Point mutations in a nanobody against a HEPN domain protein

The starting design is a 123-residue nanobody (VHH), modelled with all three CDRs against a mostly helical face of its target, a HEPN domain-containing protein from Bacteroidia.

Target sequence: MKQTTKDWLTAAEDDLLAAKKLAGEDRLTNVAAFHCQQCLEKCFKAVIEEQGKPSIKSHDLLRLQLNANIQLKEPETILLGIINEVYIDTRYPGDLGLLPHGKPTRSEIEAFILFCDTIFTHLMEQLTTE

Starting nanobody: QVQLVESGGGLAQAGGSLRLSCAASGRTSGSYVMAWFRQPPGKEREFVAAGIFIFGITYYADSVKGRFTISRDNAKNTVYLQMNSLKPEDTAVYYCAAGPFFLGLERGEADYWGQGTQVTVSS

A model of the two together, with the target as the first chain:
Amino acid sequence: MKQTTKDWLTAAEDDLLAAKKLAGEDRLTNVAAFHCQQCLEKCFKAVIEEQGKPSIKSHDLLRLQLNANIQLKEPETILLGIINEVYIDTRYPGDLGLLPHGKPTRSEIEAFILFCDTIFTHLMEQLTTE
Amino acid sequence: QVQLVESGGGLAQAGGSLRLSCAASGRTSGSYVMAWFRQPPGKEREFVAAGIFIFGITYYADSVKGRFTISRDNAKNTVYLQMNSLKPEDTAVYYCAAGPFFLGLERGEADYWGQGTQVTVSS
């Protein structure tokens, strides 16, 4: 595994830890969701880096997932899209274009974190066995 | 501990309907996916349907799409499988399962399993 790939994965793990630290704070669920998106973005960028592909300046998790050629089942792709939309909303505070459900609940953030942890662990294993 | 108890199985005619229930007792925190599997006679257990209900996400095996619907009653902590347009090949023991996320659960890697309920569809 390249050092630059390791650097992306280390940064992704830091975002996952940040999300976990914030998970208990009702007021900060949007901030926790931001870190969940950042974790996944950096995971996908790590895969793209290890493949020797050009870096992509994007925050779009669905675009990054496709470029990294990461295979997900339909429910996981839908969840990826939900996290992507929450990230967009946290960048543009206000009522326009908000989630159908408003801010993420604590339970939703816990689910996002477990999804991020699952993806991070899966990709770490995949990249270290090659 | 979590216990999953299936009910609602039985005998149905082809073209008929059945509704399976899966009552969960105990804490299911960390088990965000609820699913149905089935084991036809003489075959391996196969995936039927799953839901990540906190997000309103559902997913179905191709063989049951449009005929089966998975749903949840949060107040009763119960998951349902509505089975319409039943076919003889739907005959199986149906299992409720719970696990963290779909990567493992579709492959039959679930944290918790029910005892199963028999569904028999005659022609």

Numbering is sequential along each chain, with no antibody scheme applied. Nothing here is measured: the structures are predicted, and each effect on binding is a computational judgement of the modelled interface.

In CDR2, F55 sits among target L79, I82, E108, A111 and F112. Around it, I54 rests on target E108, I57 on target P75, I78 and L79, and Y59 on target E74 and P75. In CDR3, F101 meets target F115, and F102 lies against target P75 and E76. L103 touches target E76 and hydrogen-bonds to it through its backbone, while E106 forms a salt bridge with target K73. CDR1 places Y32 against target L114.

Each trial makes one mutation in the baseline, meaning the best design so far.

Trial 1. F55Q is expected to reduce affinity sharply. The phenylalanine fills a largely nonpolar pocket formed by target L79, I82, E108, A111 and F112, whereas the glutamine variant cannot be placed reliably on the target. A flexible, polar amide is probably a poor substitute for a ring in these surroundings. The starting design remains the baseline.

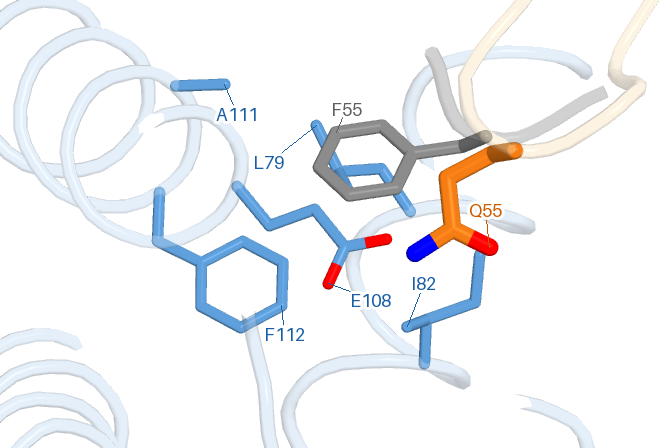
F55Q, with the variant laid onto the earlier pose, showing the old side chain in gray, the new one in orange and target L79, I82, E108, A111 and F112 in blue. These views use one predicted model apiece and draw its polar contacts as dashes; only those that persist from model to model count as bonds in the text.

Trial 2. F55W comes out far behind in the prediction. Tryptophan offers the same pocket an aromatic side chain, yet no dependable binding arrangement emerges. There are no new contacts to inspect, but the result suggests that size or shape matters as well as aromatic character. F55 stays.

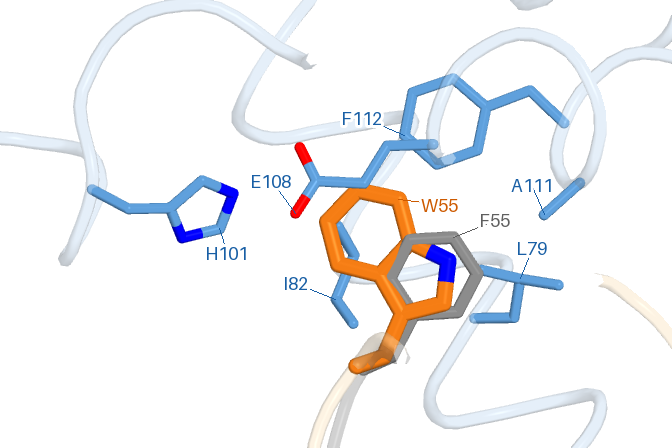
F55W among target L79, I82, H101, E108, A111 and F112.

Trial 3. E106R gives a large predicted loss. The CDR3 glutamate pairs with K73 in a target loop, and with arginine in its place the nanobody's position becomes uncertain. Reversing the charge plausibly turns an attraction into a repulsion, so the baseline keeps its glutamate.

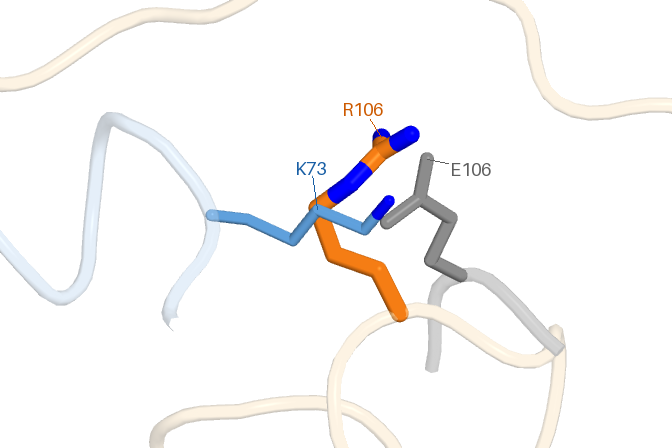
E106R beside target K73.

Trial 4. Y32T leaves predicted affinity about where it was. The tyrosine leans on target L114, while the smaller threonine makes no lasting contact. That interaction appears to contribute little in this design, but with nothing gained, Y32 is retained.

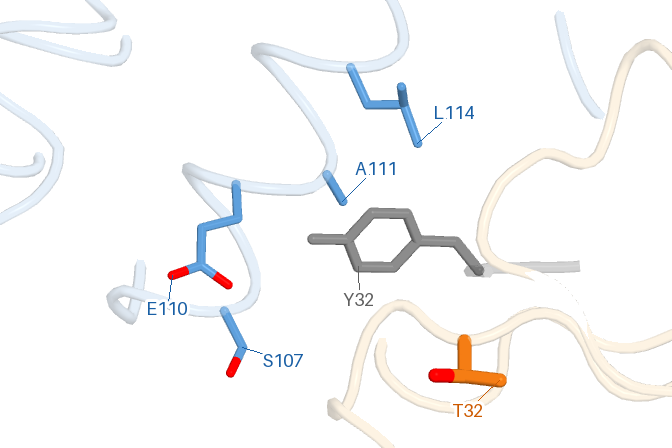
Y32T with target S107, E110, A111 and L114.

Trial 5. S31G is expected to enhance affinity. The CDR1 serine has no consistent partner, and glycine only grazes target A111 and L114. Over in CDR3, however, the backbone of F102 gains a hydrogen bond to target E76. Removing the side chain may free the loop to adjust and let the nanobody settle more snugly. S31G joins the baseline.

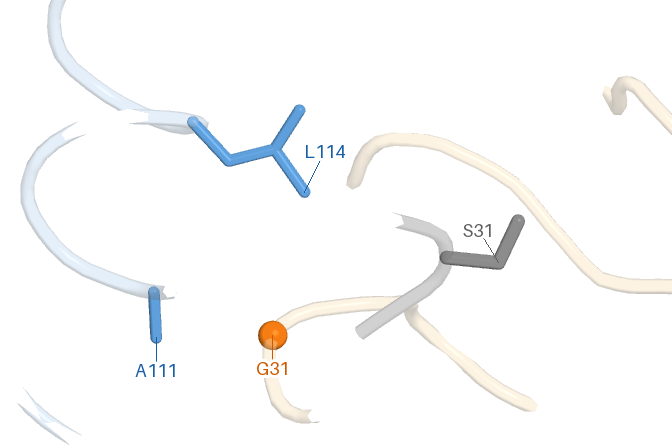
S31G near target A111 and L114, with the old binder laid onto the new pose.

Trial 6. With L103R, the design falls behind in the prediction. In the current baseline, the leucine touches target L72 and H122, and its backbone hydrogen-bonds to target E76. Arginine makes a salt bridge with that glutamate instead, stays against target H122, and hydrogen-bonds to both that histidine and the backbone of target Q71. Meanwhile, binder F102 loses its backbone bond to target E76. The new polar contacts may not repay the lost backbone bonds and the cost of stripping water from a charge. L103 stays.

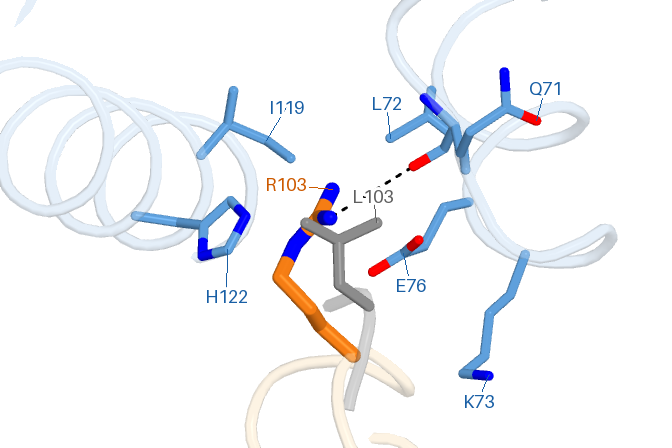
L103R with target Q71, L72, K73, E76, I119 and H122.

Trial 7. G30S brings a predicted gain. Glycine holds no contact here, while serine hydrogen-bonds to the backbone of target S107. Binder E106 stops packing against target K73, though their salt bridge survives. A small hydroxyl group suits a close approach to the target's main chain, and it likely helps tether CDR1. The baseline now carries G30S and S31G.

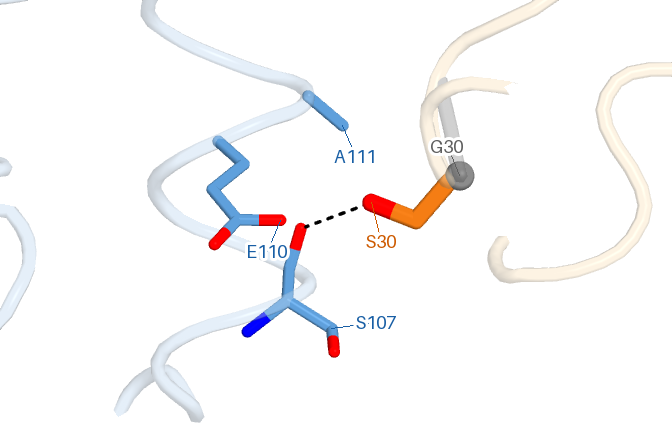
G30S near target S107, E110 and A111.

Trial 8. F55W, tried on this updated baseline, is expected to reduce affinity greatly. This time the variant can be placed. Tryptophan keeps the contacts with target L79, I82, E108, A111 and F112 and adds a hydrogen bond to E108, but lacks phenylalanine's contact with target L99. Binder I57 also comes away from target L79. The larger ring may disturb the surrounding fit by more than a hydrogen bond can offset, and it is not kept.

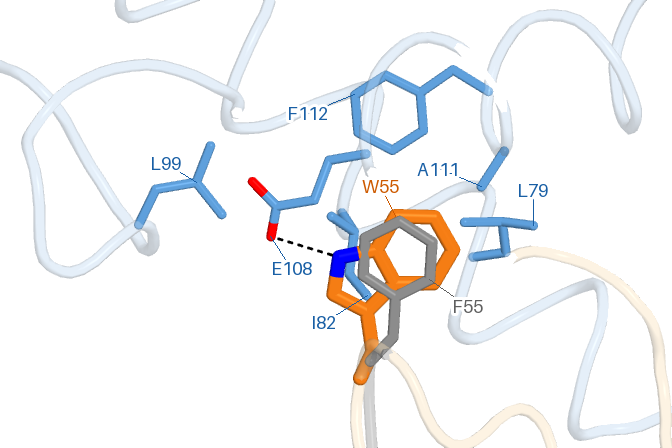
F55W among target L79, I82, L99, E108, A111 and F112.

Trial 9. G104D comes out ahead in the prediction. The CDR3 glycine has no stable contact, whereas aspartate reaches target H122 with a hydrogen bond. A carboxylate is a good acceptor for a histidine NH, and the benefit probably comes from adding that bond without displacing existing contacts. G104D is carried forward alongside G30S and S31G.

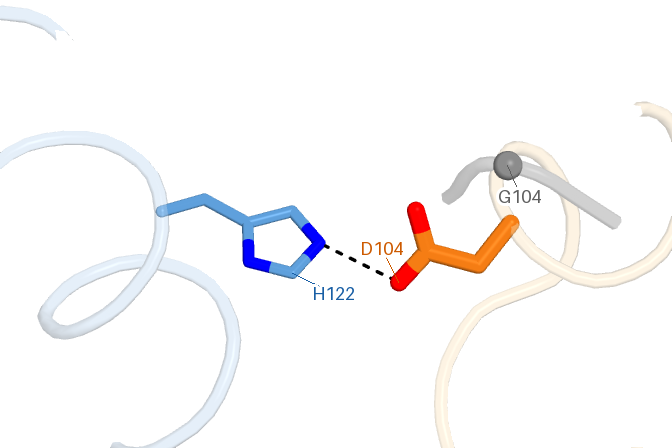
G104D beside target H122.

Trial 10. I54V is essentially neutral in the prediction. Both side chains rest on target S107 and E108, so the extra carbon of isoleucine seems dispensable. Binder S30 picks up packing against target S107 and a hydrogen bond to target E110, with no evident net benefit. The baseline keeps I54.

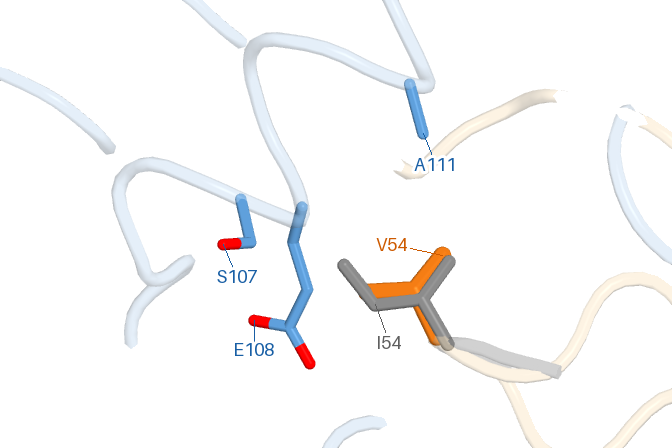
I54V with target S107, E108 and A111.

Trial 11. A large predicted loss follows from F102N. Phenylalanine lies against target K73 and P75 and bonds to target E76 through its backbone, but asparagine ends up against target T118 and H122. Other binder contacts shift too: F101 trades target E76 and T118 for L79, D104 forms a salt bridge with target K73, and S30 swaps its hydrogen bond to target S107 for simple contact. The ring apparently helps hold CDR3 in register on the target, and it stays.

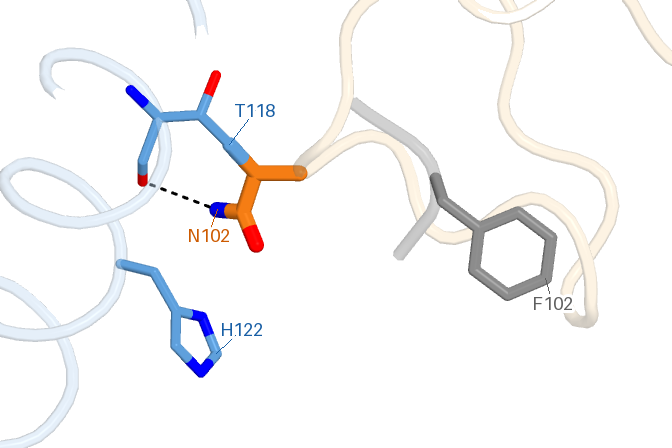
F102N with target T118 and H122, the old binder laid onto the new pose.

Trial 12. R27H makes no appreciable difference to predicted affinity. Neither arginine nor histidine engages the target consistently from this CDR1 position, which fits a site on the fringe of the interface. The baseline is unchanged.

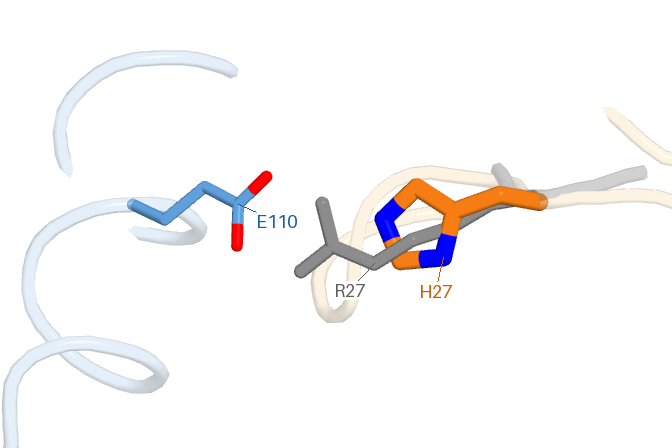
R27H shown with target E110.

Trial 13. I54Y lands far behind the baseline in the prediction. Tyrosine preserves the contacts with target S107 and E108 and even adds a hydrogen bond to target T105, so the contacts alone do not explain the result. Since valine is tolerated, one possibility is that this position needs a compact side chain. I54 is retained.

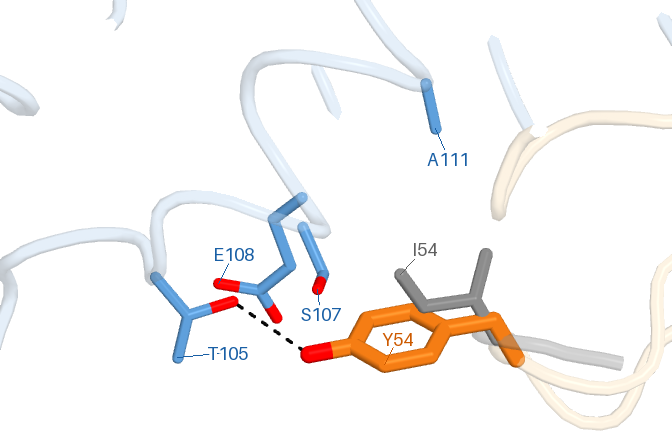
I54Y with target T105, S107, E108 and A111.

Trial 14. Y59I comes out roughly level in the prediction. Isoleucine covers target E74 and P75 just as tyrosine does, although binder L103 loses its backbone hydrogen bond to target E76. Nonpolar surface against the proline seems sufficient here, with or without an aromatic ring. The mutation is not adopted.

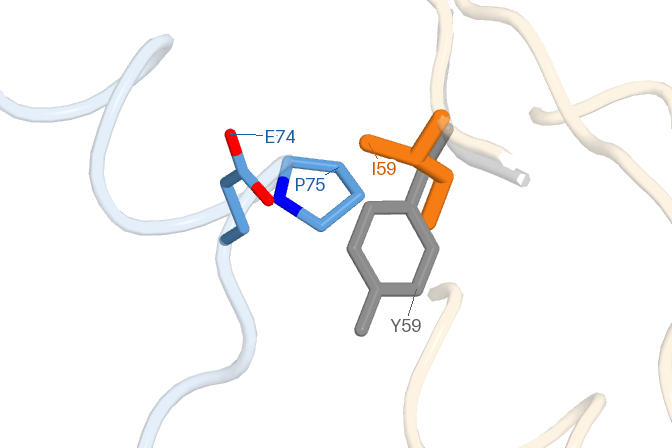
Y59I beside target E74 and P75.

Trial 15. Y59R is expected to reduce affinity severely. Tyrosine rests on target E74 and P75, and arginine might look like a natural partner for that glutamate, but the variant yields no trustworthy model of the complex. Poorer cover for the proline, or repulsion from nearby target K73, could be responsible. Y59 stays.

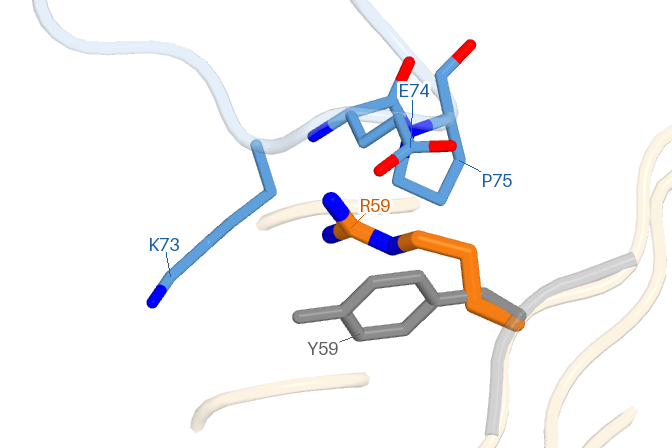
Y59R with target K73, E74 and P75, the variant laid onto the earlier pose.

Trial 16. F55I produces a large predicted loss. Isoleucine still reaches target L79 and E108 but gives up I82, A111 and F112. Hydrophobicity alone therefore seems insufficient, with the shorter, branched side chain probably leaving part of the pocket empty. The baseline keeps phenylalanine.

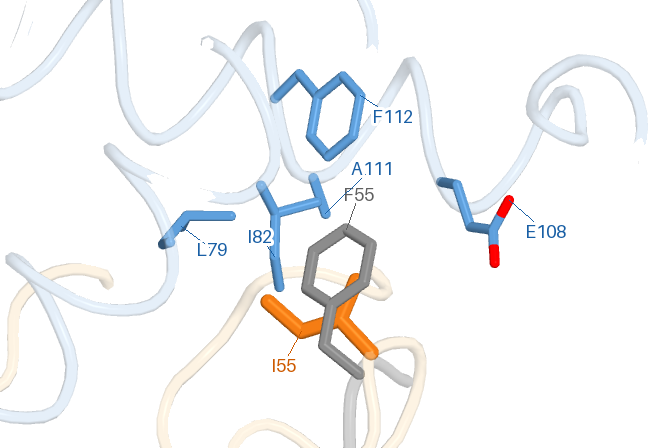
F55I among target L79, I82, E108, A111 and F112.

Trial 17. F55H trails the baseline by a wide margin in the prediction. With histidine replacing the pocket-filling phenylalanine, the nanobody has no well-defined placement. Its ring is flat but smaller and more polar, which presumably suits the nonpolar lining poorly. The mutation is dropped.

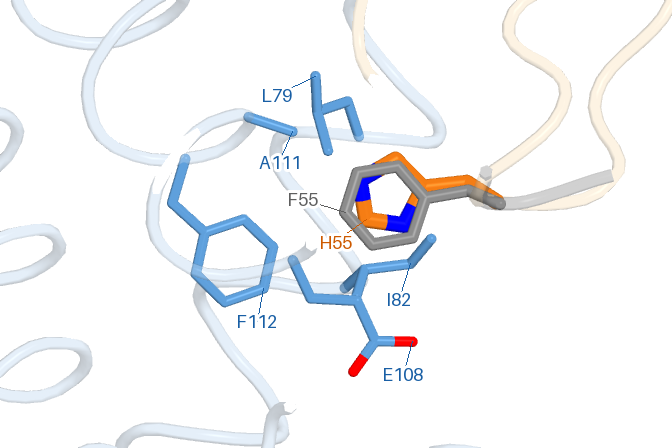
F55H laid onto the earlier pose, with target L79, I82, E108, A111 and F112.

Trial 18. R27Y is expected to leave affinity about the same. Unlike arginine, which has no regular partner, tyrosine hydrogen-bonds to target E110, and binder F102 gains packing against target E76. A bond at the rim competes with water, which may be why it adds so little. R27 stays.

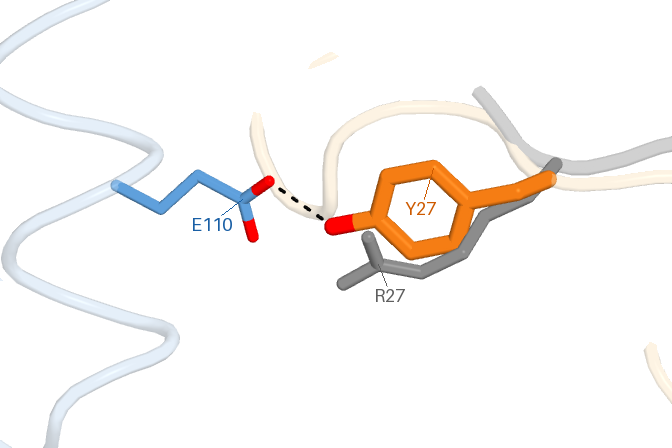
R27Y beside target E110.

The best design overall is the one from trial 9, which combines G30S, S31G and G104D. It comes out far ahead of the starting design in the prediction, and its interface is modelled with confidence.

Final nanobody: QVQLVESGGGLAQAGGSLRLSCAASGRTSSGYVMAWFRQPPGKEREFVAAGIFIFGITYYADSVKGRFTISRDNAKNTVYLQMNSLKPEDTAVYYCAAGPFFLDLERGEADYWGQGTQVTVSS

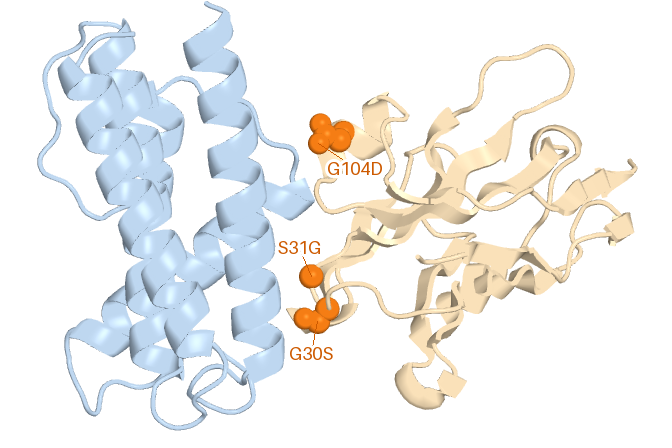
The whole final complex, with the target in pale blue, the binder in pale orange and the side chains that differ from the start as orange spheres.

So what does this target want from a binder? In CDR2, the predictions favor phenylalanine at binder position 55, seated among target L79, I82, E108, A111 and F112. Glutamine, histidine, isoleucine and tryptophan all bring large predicted losses there. Next to it, they favor a compact aliphatic residue at 54 (isoleucine or valine) and tyrosine or isoleucine at 59, over target E74 and P75.

In CDR3, the predictions favor phenylalanine at 102 and leucine at 103, both with backbone hydrogen bonds to target E76, along with acidic residues at 104 and 106 facing target H122 and K73 respectively. Binder F101 also lies against target E76, F115, T118, I119 and H122, and I57 in CDR2 covers target P75, I78 and L79, but neither is tested by mutation. In CDR1, the preference is for small residues: serine at 30 to reach the backbone of target S107, and glycine at 31. Positions 27 and 32 tolerate the substitutions tried.

The changes to avoid, going by the predictions, are arginine at binder positions 59, 103 or 106, a bulky tyrosine at 54, and polar replacements for the rings at 55 and 102. An extra hydrogen bond is no guarantee of a predicted gain. The side-chain bonds that accompany gains here come from small residues placed at previously unengaged positions, with the hydrophobic core of the interface left intact.